The target is a Rho-binding antiterminator from Piscirickettsiaceae: MPIACDLYSQLELAAMRGQTVELYANNDLRYRGPISTLATEKGKEYLVTPEQQKIPLEEIDRIETLN

The starting binder is a nanobody: QVQLQESGGGLEQAGDSLRLSCAASGLTFSTGAAGWFRQAPGKEREFVAYISDDGGTTYYTNSVKGRFTISRDNAKNTVYLQMNSLKPEDTAVYYCARKGYEYSGDDSRLTIYWGQGTQVTVSS

Here is the predicted structure of the unmutated complex.
Amino acid sequence: MPIACDLYSQLELAAMRGQTVELYANNDLRYRGPISTLATEKGKEYLVTPEQQKIPLEEIDRIETLN
Amino acid sequence: QVQLQESGGGLEQAGDSLRLSCAASGLTFSTGAAGWFRQAPGKEREFVAYISDDGGTTYYTNSVKGRFTISRDNAKNTVYLQMNSLKPEDTAVYYCARKGYEYSGDDSRLTIYWGQGTQVTVSS
Repeated sequence: MPIACDLYSQLELAAMRGQTVELYANNDLRYRGPISTLATEKGKEYLVTPEQQKIPLEEIDRIETLN
Repeated sequence: QVQLQESGGGLEQAGDSLRLSCAASGLTFSTGAAGWFRQAPGKEREFVAYISDDGGTTYYTNSVKGRFTISRDNAKNTVYLQMNSLKPEDTAVYYCARKGYEYSGDDSRLTIYWGQGTQVTVSS
């Protein structure tokens, strides 16, 4: 499932603010950490970490931002 | 190269209004999300306001809710911050930030563009 547009907007804001995020799919934590950037590759959306790992945003249904 | 130019800053008295503008130059048209941030001397840059690419979603930091309004004119590639009921604690350099995407074929990566800032000073 693609990430919802409003959740994606929250990720964009978190990236602009330099925040650490948690990404959840069905209450399963899929990523906790900073955002280097957001990317689309072959029609799929990813969060890119500072280590250049690509975390799929497919199926993400909740995010949390950490101060 | 993409450049953002803030304008509209100045010296105001408490209770006054001021409108900041952020025009992009050198940018192929983009409807990317935008925001305003501010930095007072000796403090970290803080978030003020955000607007989504189509203008349908906005967020504000609590200290400016009800006083500041972010808006956009996509035909002019310009983003605005209307600042009403100014307080001395609003004194800061205000920075515009624009989300953009750099494309390689069908792939893209988010890039954040920042302006050089415009000073807003509010005296009591």

The site has two parts: a target helix bearing Glu12, Leu13, Met16 and Arg17, and a strand running from Thr37 to Glu41. The nanobody meets the helix with side chains from its framework and its CDR2 and CDR3 loops, while the CDR3 backbone hydrogen-bonds along the strand. Numbering is sequential in each chain and follows no antibody scheme.

Every structure and verdict here is computed rather than measured. Each variant is built on, and compared with, the best design so far, called the parent.

## Variant 1: positions 101 and 110

Is binding gained or reduced with Tyr101 to Trp and Leu110 to Lys? Reduced, the prediction says. In the parent, Tyr101 hydrogen-bonds to target Tyr8 and Glu12, while Leu110 rests against target Leu38 and bonds to the strand through its backbone. The variant cannot be placed reliably on the target, so its contacts are unknown and neither mutation can be singled out.

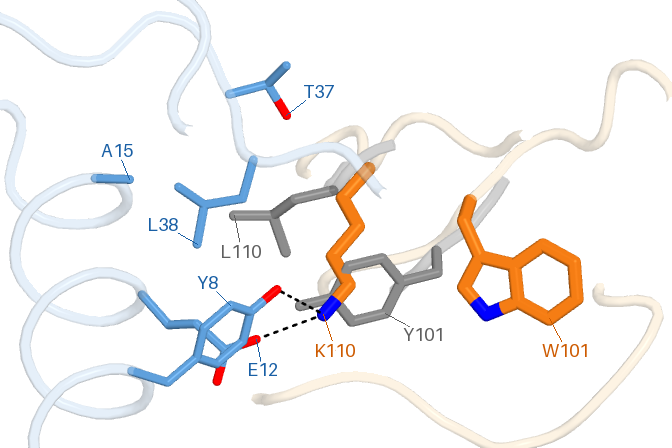
Leu110 to Lys and Tyr101 to Trp, with old side chains gray, new ones orange, and target residues including Tyr8, Glu12 and Leu38 blue. Throughout, dashed lines are the polar contacts of just the one model drawn; the description keeps to bonds found in a majority of the models.

## Variant 2: position 112

True or false: with Ile112 to Arg, the nanobody no longer binds as well as the parent? True, it is predicted to bind less well. Ile112 lies against target Met16, a greasy neighbor that may suit a charged arginine poorly, but no trustworthy model of the complex emerges to confirm this.

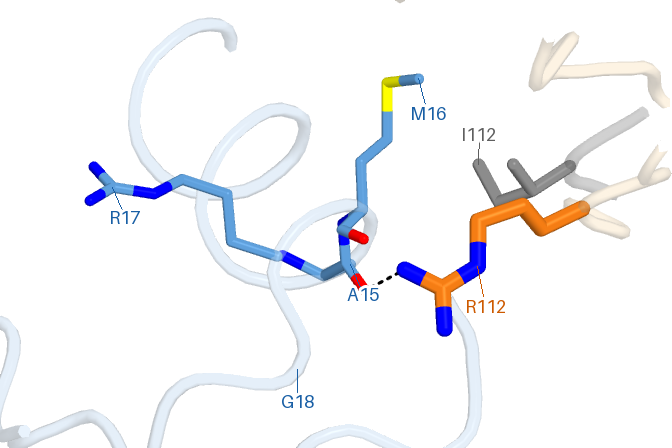
Ile112 to Arg, with target Ala15, Met16 and Arg17.

## Variant 3: position 99

How does Lys99 to Leu rate as a change to binding? Highly beneficial, by prediction, and this becomes the parent. Lys99 in CDR3 forms a salt bridge with target Glu12. Leucine gives that up but still touches Glu12 and also reaches target Met16. Binder Tyr101 and Ile112 gain packing against target Tyr8 and Ala15, respectively. Nonpolar packing here seems to be worth more than the charge pair, perhaps because burying a lysine means stripping away its water.

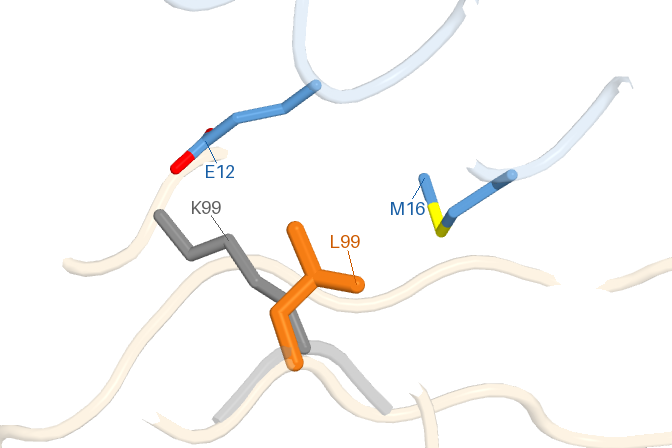
Lys99 to Leu, with target Glu12 and Met16.

## Variant 4: positions 33 and 112

Is binding gained or reduced with Ala33 to His and Ile112 to Leu? Neither; predicted binding is about the same, and the parent stays. In CDR1, His33 hydrogen-bonds to target Glu12, which alanine only grazes. Leu112 keeps target Met16 but loses Ala15. Elsewhere, binder Tyr59 gains a hydrogen bond to target Arg17 while Tyr50 loses one to target Ser9, so gains and losses may cancel.

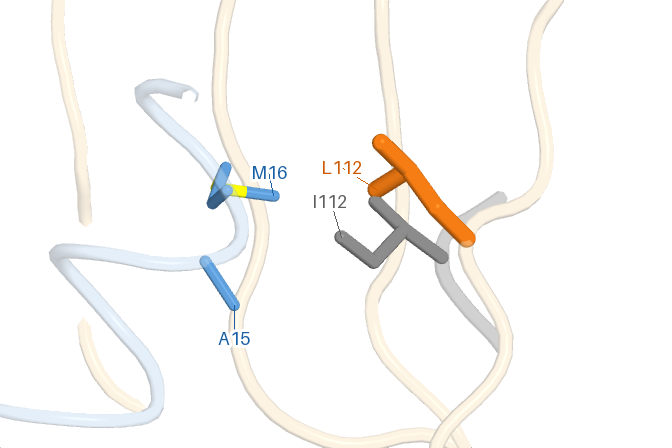
Ile112 to Leu, with target Ala15 and Met16.

## Variant 5: positions 57 and 112

True or false: Thr57 to Ile with Ile112 to Leu weakens binding? False; computed binding improves, and both mutations carry forward. Thr57 in CDR2 hardly reaches target Ser9, whereas isoleucine settles against Cys5, Asp6 and Ser9 at the start of the helix. Leu112 again holds only target Met16. Binder Arg109 gains a hydrogen bond to target Gln52, and Tyr101 lets go of target Tyr8 and Glu12. Wider coverage of the helix is a plausible reason for the gain, though neither mutation is tested alone.

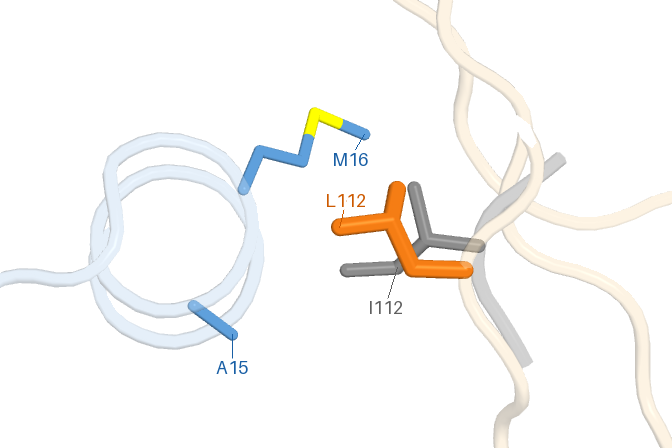
Ile112 to Leu, beside target Ala15 and Met16.

## Variant 6: positions 34 and 50

How do Ala34 to Ser and Tyr50 to Phe rate? Most likely neutral, according to the prediction, so neither is kept. Residue 34 skims target Met16 either way. Without its hydroxyl, residue 50 in CDR2 loses hydrogen bonds to target Ser9 and Glu12, yet the ring lies across both, along with Leu13 and Met16. This suggests that the ring matters more than the hydroxyl.

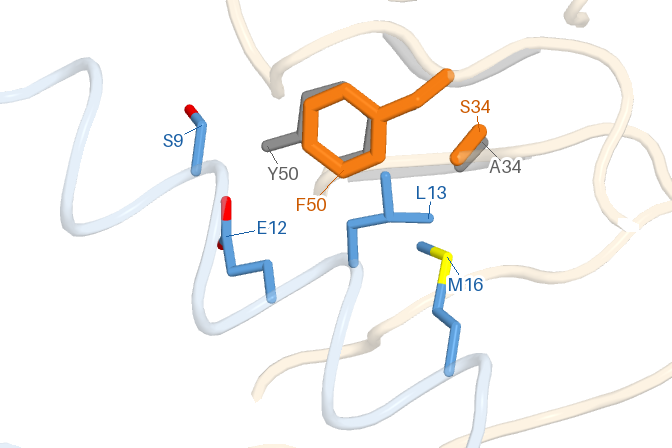
Tyr50 to Phe and Ala34 to Ser, with target Ser9, Glu12, Leu13 and Met16.

## Variant 7: position 34

Is binding gained or reduced with Ala34 to Met? Reduced, in the model. The longer side chain in CDR1 makes only the same glancing contact with target Met16, so the contacts do not explain the loss.

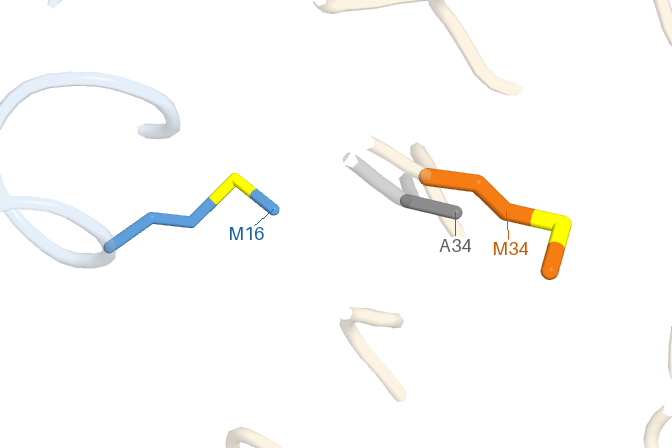
Ala34 to Met, with target Met16.

## Variant 8: position 108

True or false: Ser108 to Asn leaves the nanobody binding less well? False; it is expected to bind about as well, and the parent stays. Either residue hydrogen-bonds to target Thr40 backbone to backbone, which requires no particular side chain. An added contact between binder Arg109 and target Ala39 brings no clear benefit.

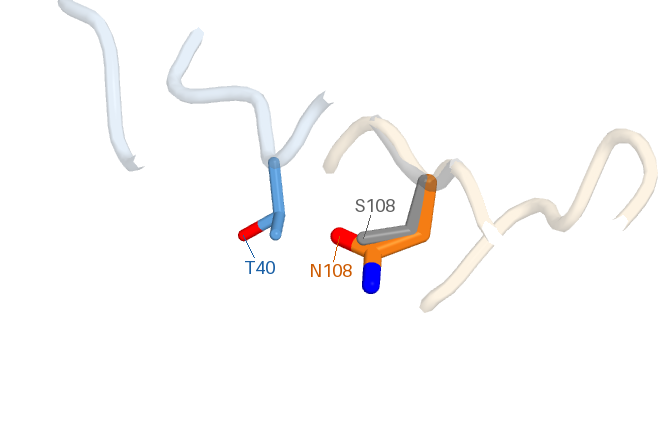
Ser108 to Asn, with target Thr40.

## Variant 9: positions 33 and 50

How do Ala33 to Arg and Tyr50 to Ser rate? Harmful, the prediction suggests. Arg33 reaches further than alanine, onto target Leu13 and Met16, but little Ser50 gives up tyrosine's hydrogen bonds and nearly all its packing. Binder Ile57 also slips off target Cys5 and Ser9. The arginine may be unable to replace the missing ring, or may carry a cost of its own.

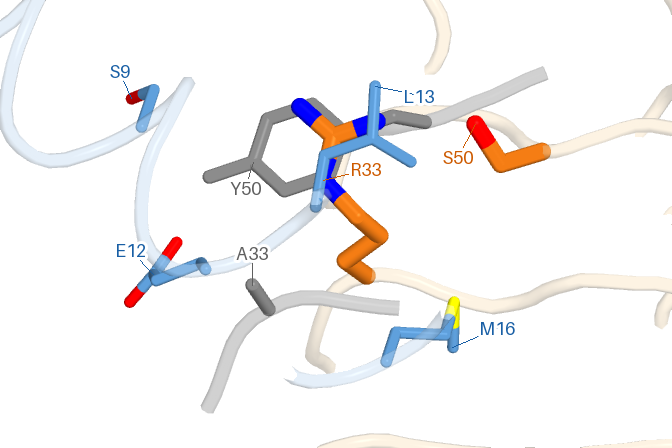
Tyr50 to Ser and Ala33 to Arg, with target Ser9, Glu12, Leu13 and Met16.

## Variant 10: positions 35 and 109

Is binding gained or reduced with Gly35 to Leu and Arg109 to Asp? Sharply reduced, by prediction. Arg109 stretches over target Thr37 and Val48 and hydrogen-bonds to Gln52, and the short, acidic aspartate does none of this. Binder Leu110 also loses its backbone bond to target Thr37. Leu35 presses on target Met16, which glycine scarcely meets, but binder Tyr50 loses its own contact there. Both parts of the site are disturbed, so either mutation could be responsible.

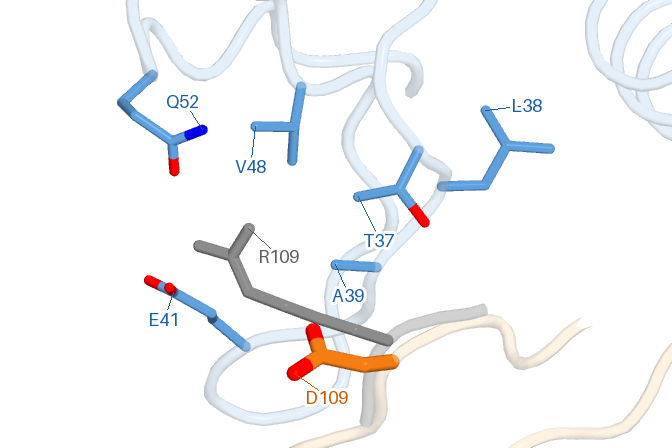
Arg109 to Asp, with target residues including Thr37, Val48 and Gln52.

## Variant 11: positions 57 and 108

True or false: with Ile57 to Val and Ser108 to Gly, binding falls short of the parent's? True, it is modelled as weaker. Valine, one carbon smaller, keeps target Ser9 but loses Cys5 and Asp6. Gly108 preserves the backbone bond to target Thr40, although binder Arg109 loses its bond to target Gln52. Shorter reach at 57 and a floppier CDR3 could both contribute.

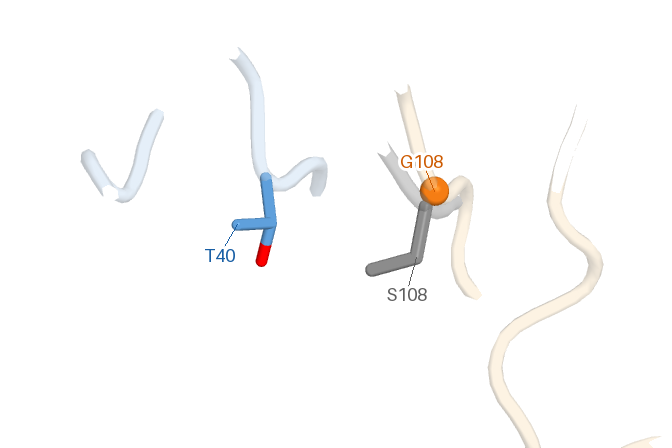
Ser108 to Gly, with target Thr40.

## Variant 12: positions 34 and 52

How do Ala34 to Met and Ser52 to Asn rate? Most likely harmful, as computed. Before and after, residue 34 only brushes target Met16, and residue 52 only brushes target Ser9. The contacts offer no explanation, but the result agrees with that of Met34 alone.

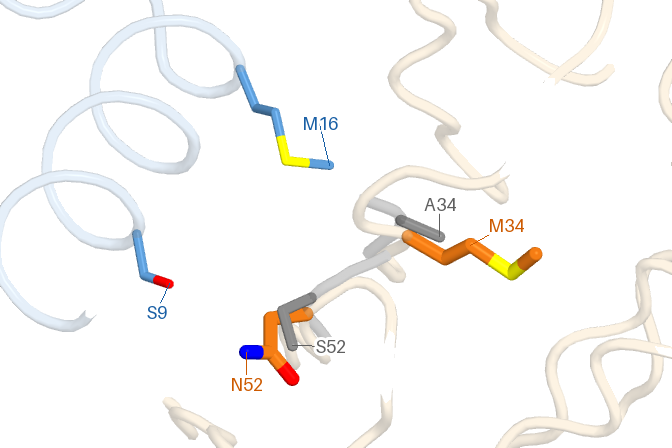
Ala34 to Met and Ser52 to Asn, with target Ser9 and Met16.

## Variant 13: position 50

Is binding gained or reduced with Tyr50 to Lys? Predicted binding is greatly reduced. Lysine forms a salt bridge with target Glu12, hydrogen-bonds to the backbone of Ser9, and still touches Leu13 and Met16. A thin, charged chain is probably a poor substitute for a broad ring over those nonpolar residues. As at position 99, the design without the Glu12 salt bridge fares better.

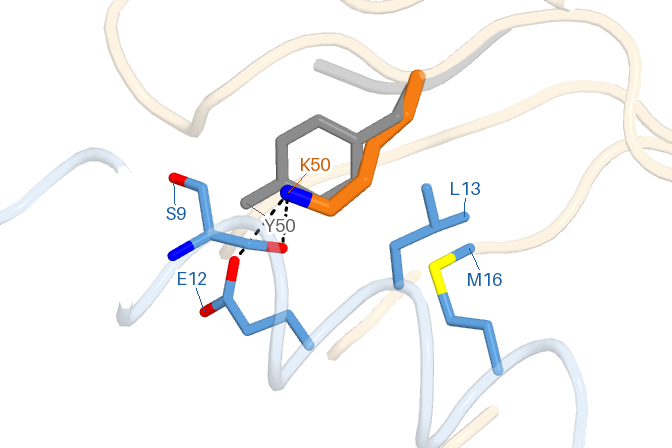
Tyr50 to Lys, with target Ser9, Glu12, Leu13 and Met16.

## Variant 14: positions 57 and 107

True or false: Ile57 to Arg with Asp107 to Glu costs binding strength? False; the prediction is about level, and the parent stays. Arg57 retains target Cys5 and Asp6 but loses Ser9. Glu107 trades a hydrogen bond to the backbone of target Lys42 for a salt bridge with Lys54. It remains near the like charge of target Glu41, and binder Arg109 now sits near the positive Lys54, which may offset any gain.

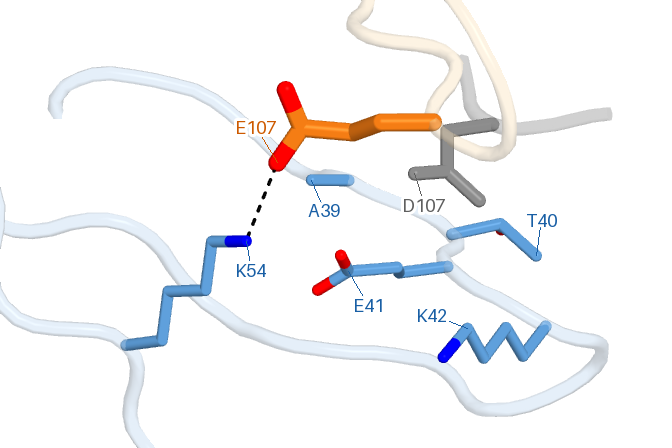
Asp107 to Glu, with target residues including Glu41, Lys42 and Lys54.

## Variant 15: positions 34 and 112

How do Ala34 to Met and Leu112 to Gln rate? Harmful, in the prediction. Gln112 maintains leucine's contact with target Met16 and adds a hydrogen bond to the backbone of Ala15. Met34 has no consistent contact with the target, and binder Arg109 loses its bond to target Gln52. Since Met34 is unfavorable alone, the glutamine's effect is unclear.

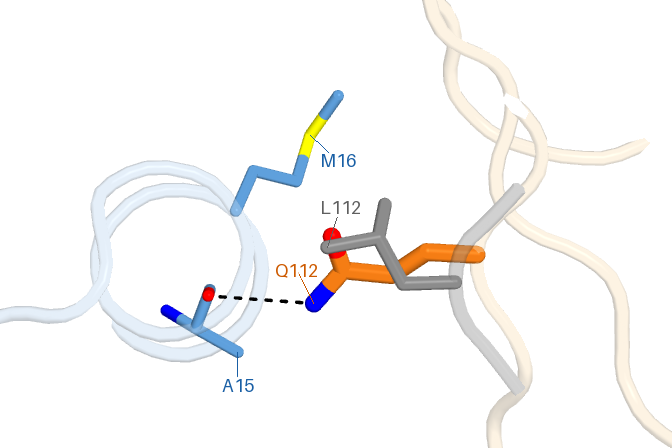
Leu112 to Gln, with target Ala15 and Met16.

## Variant 16: positions 34 and 108

Is binding gained or reduced with Ala34 to Gly and Ser108 to Asn? Neither; computed binding is essentially unchanged, and the parent stays. Glycine, like alanine, just grazes target Met16, and Asn108 again preserves the backbone bond to target Thr40.

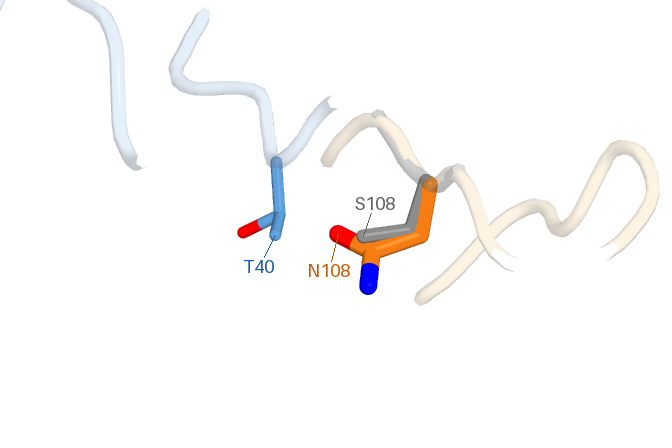
Ser108 to Asn, beside target Thr40.

## Variant 17: positions 34 and 101

True or false: with Ala34 to Leu and Tyr101 to Pro, the nanobody binds less well? False; it is predicted to bind better, and becomes the parent. The contacts do not show why. Leu34 still only skims target Met16, and neither the outgoing Tyr101 nor Pro101 holds a steady target contact. Proline might stiffen CDR3, or leucine might fit within the nanobody in a way methionine does not, but their effects cannot be separated.

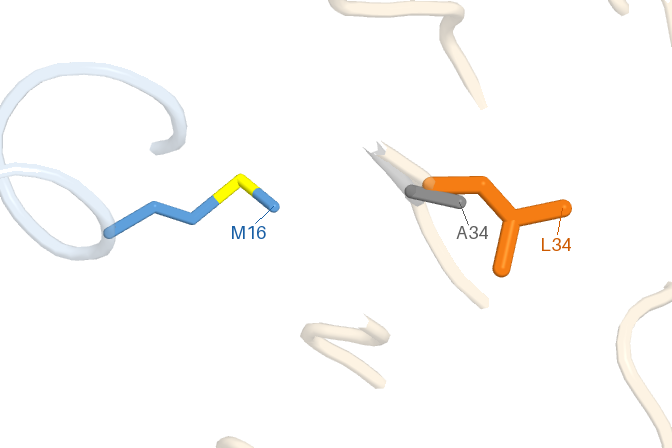
Ala34 to Leu, with target Met16.

## Variant 18: position 107

How does Asp107 to Asn rate? Most likely neutral, by prediction, so it is not kept. Asparagine removes the negative charge beside target Glu41 while retaining that contact and the hydrogen bond to the backbone of target Lys42. The repulsion apparently costs little.

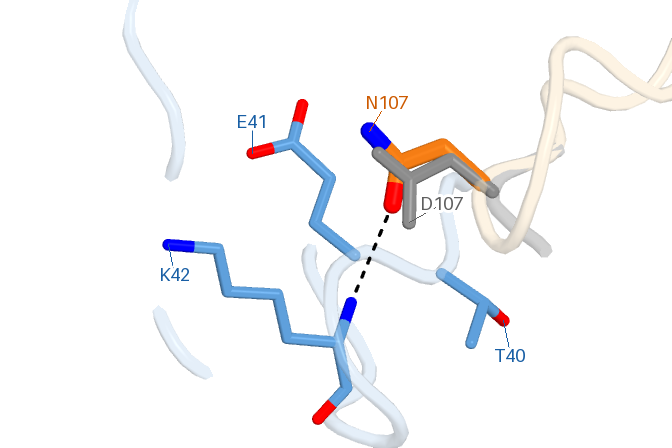
Asp107 to Asn, with target Thr40, Glu41 and Lys42.

## The resulting design

The best design is variant 17, which carries Ala34 to Leu, Thr57 to Ile, Lys99 to Leu, Tyr101 to Pro and Ile112 to Leu. Its interface is confidently modelled, and it is predicted to bind far better than the starting nanobody.

Its sequence is: QVQLQESGGGLEQAGDSLRLSCAASGLTFSTGALGWFRQAPGKEREFVAYISDDGGITYYTNSVKGRFTISRDNAKNTVYLQMNSLKPEDTAVYYCARLGPEYSGDDSRLTLYWGQGTQVTVSS

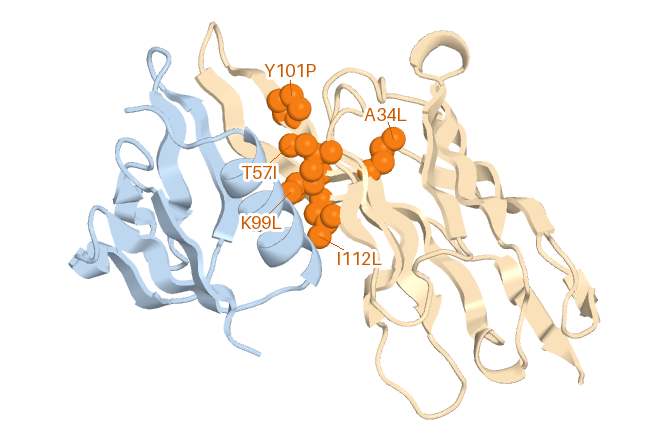
The whole final complex, with the target pale blue, the binder pale orange, and side chains that differ from the start as orange spheres.

## What this target wants

The predictions favor broad, largely nonpolar coverage of the target helix, especially Leu13 and Met16. On the binder, that means an aromatic ring at 50 and leucine at 99, supported by Phe37, Phe47, Tyr59 and an aliphatic residue at 112. Position 57 appears to need enough length to reach target Cys5 and Asp6.

Along the target strand, the favored designs keep the backbone hydrogen bonds of binder residues 108 and 110, with Arg109 lying over target Thr37 and Val48, and Leu110 against target Leu38. Binder positions 107 and 108 both tolerate asparagine. Leu34 and Pro101 are favored as a pair, despite making little contact with the target.

The predictions argue against methionine at 34, arginine at 112, and lysine at 50 or 99. With less certainty, because each came with a second mutation, they also disfavor serine at 50 and aspartate at 109. Above all, they favor keeping the packing around target Met16 over trading it for a salt bridge to Glu12.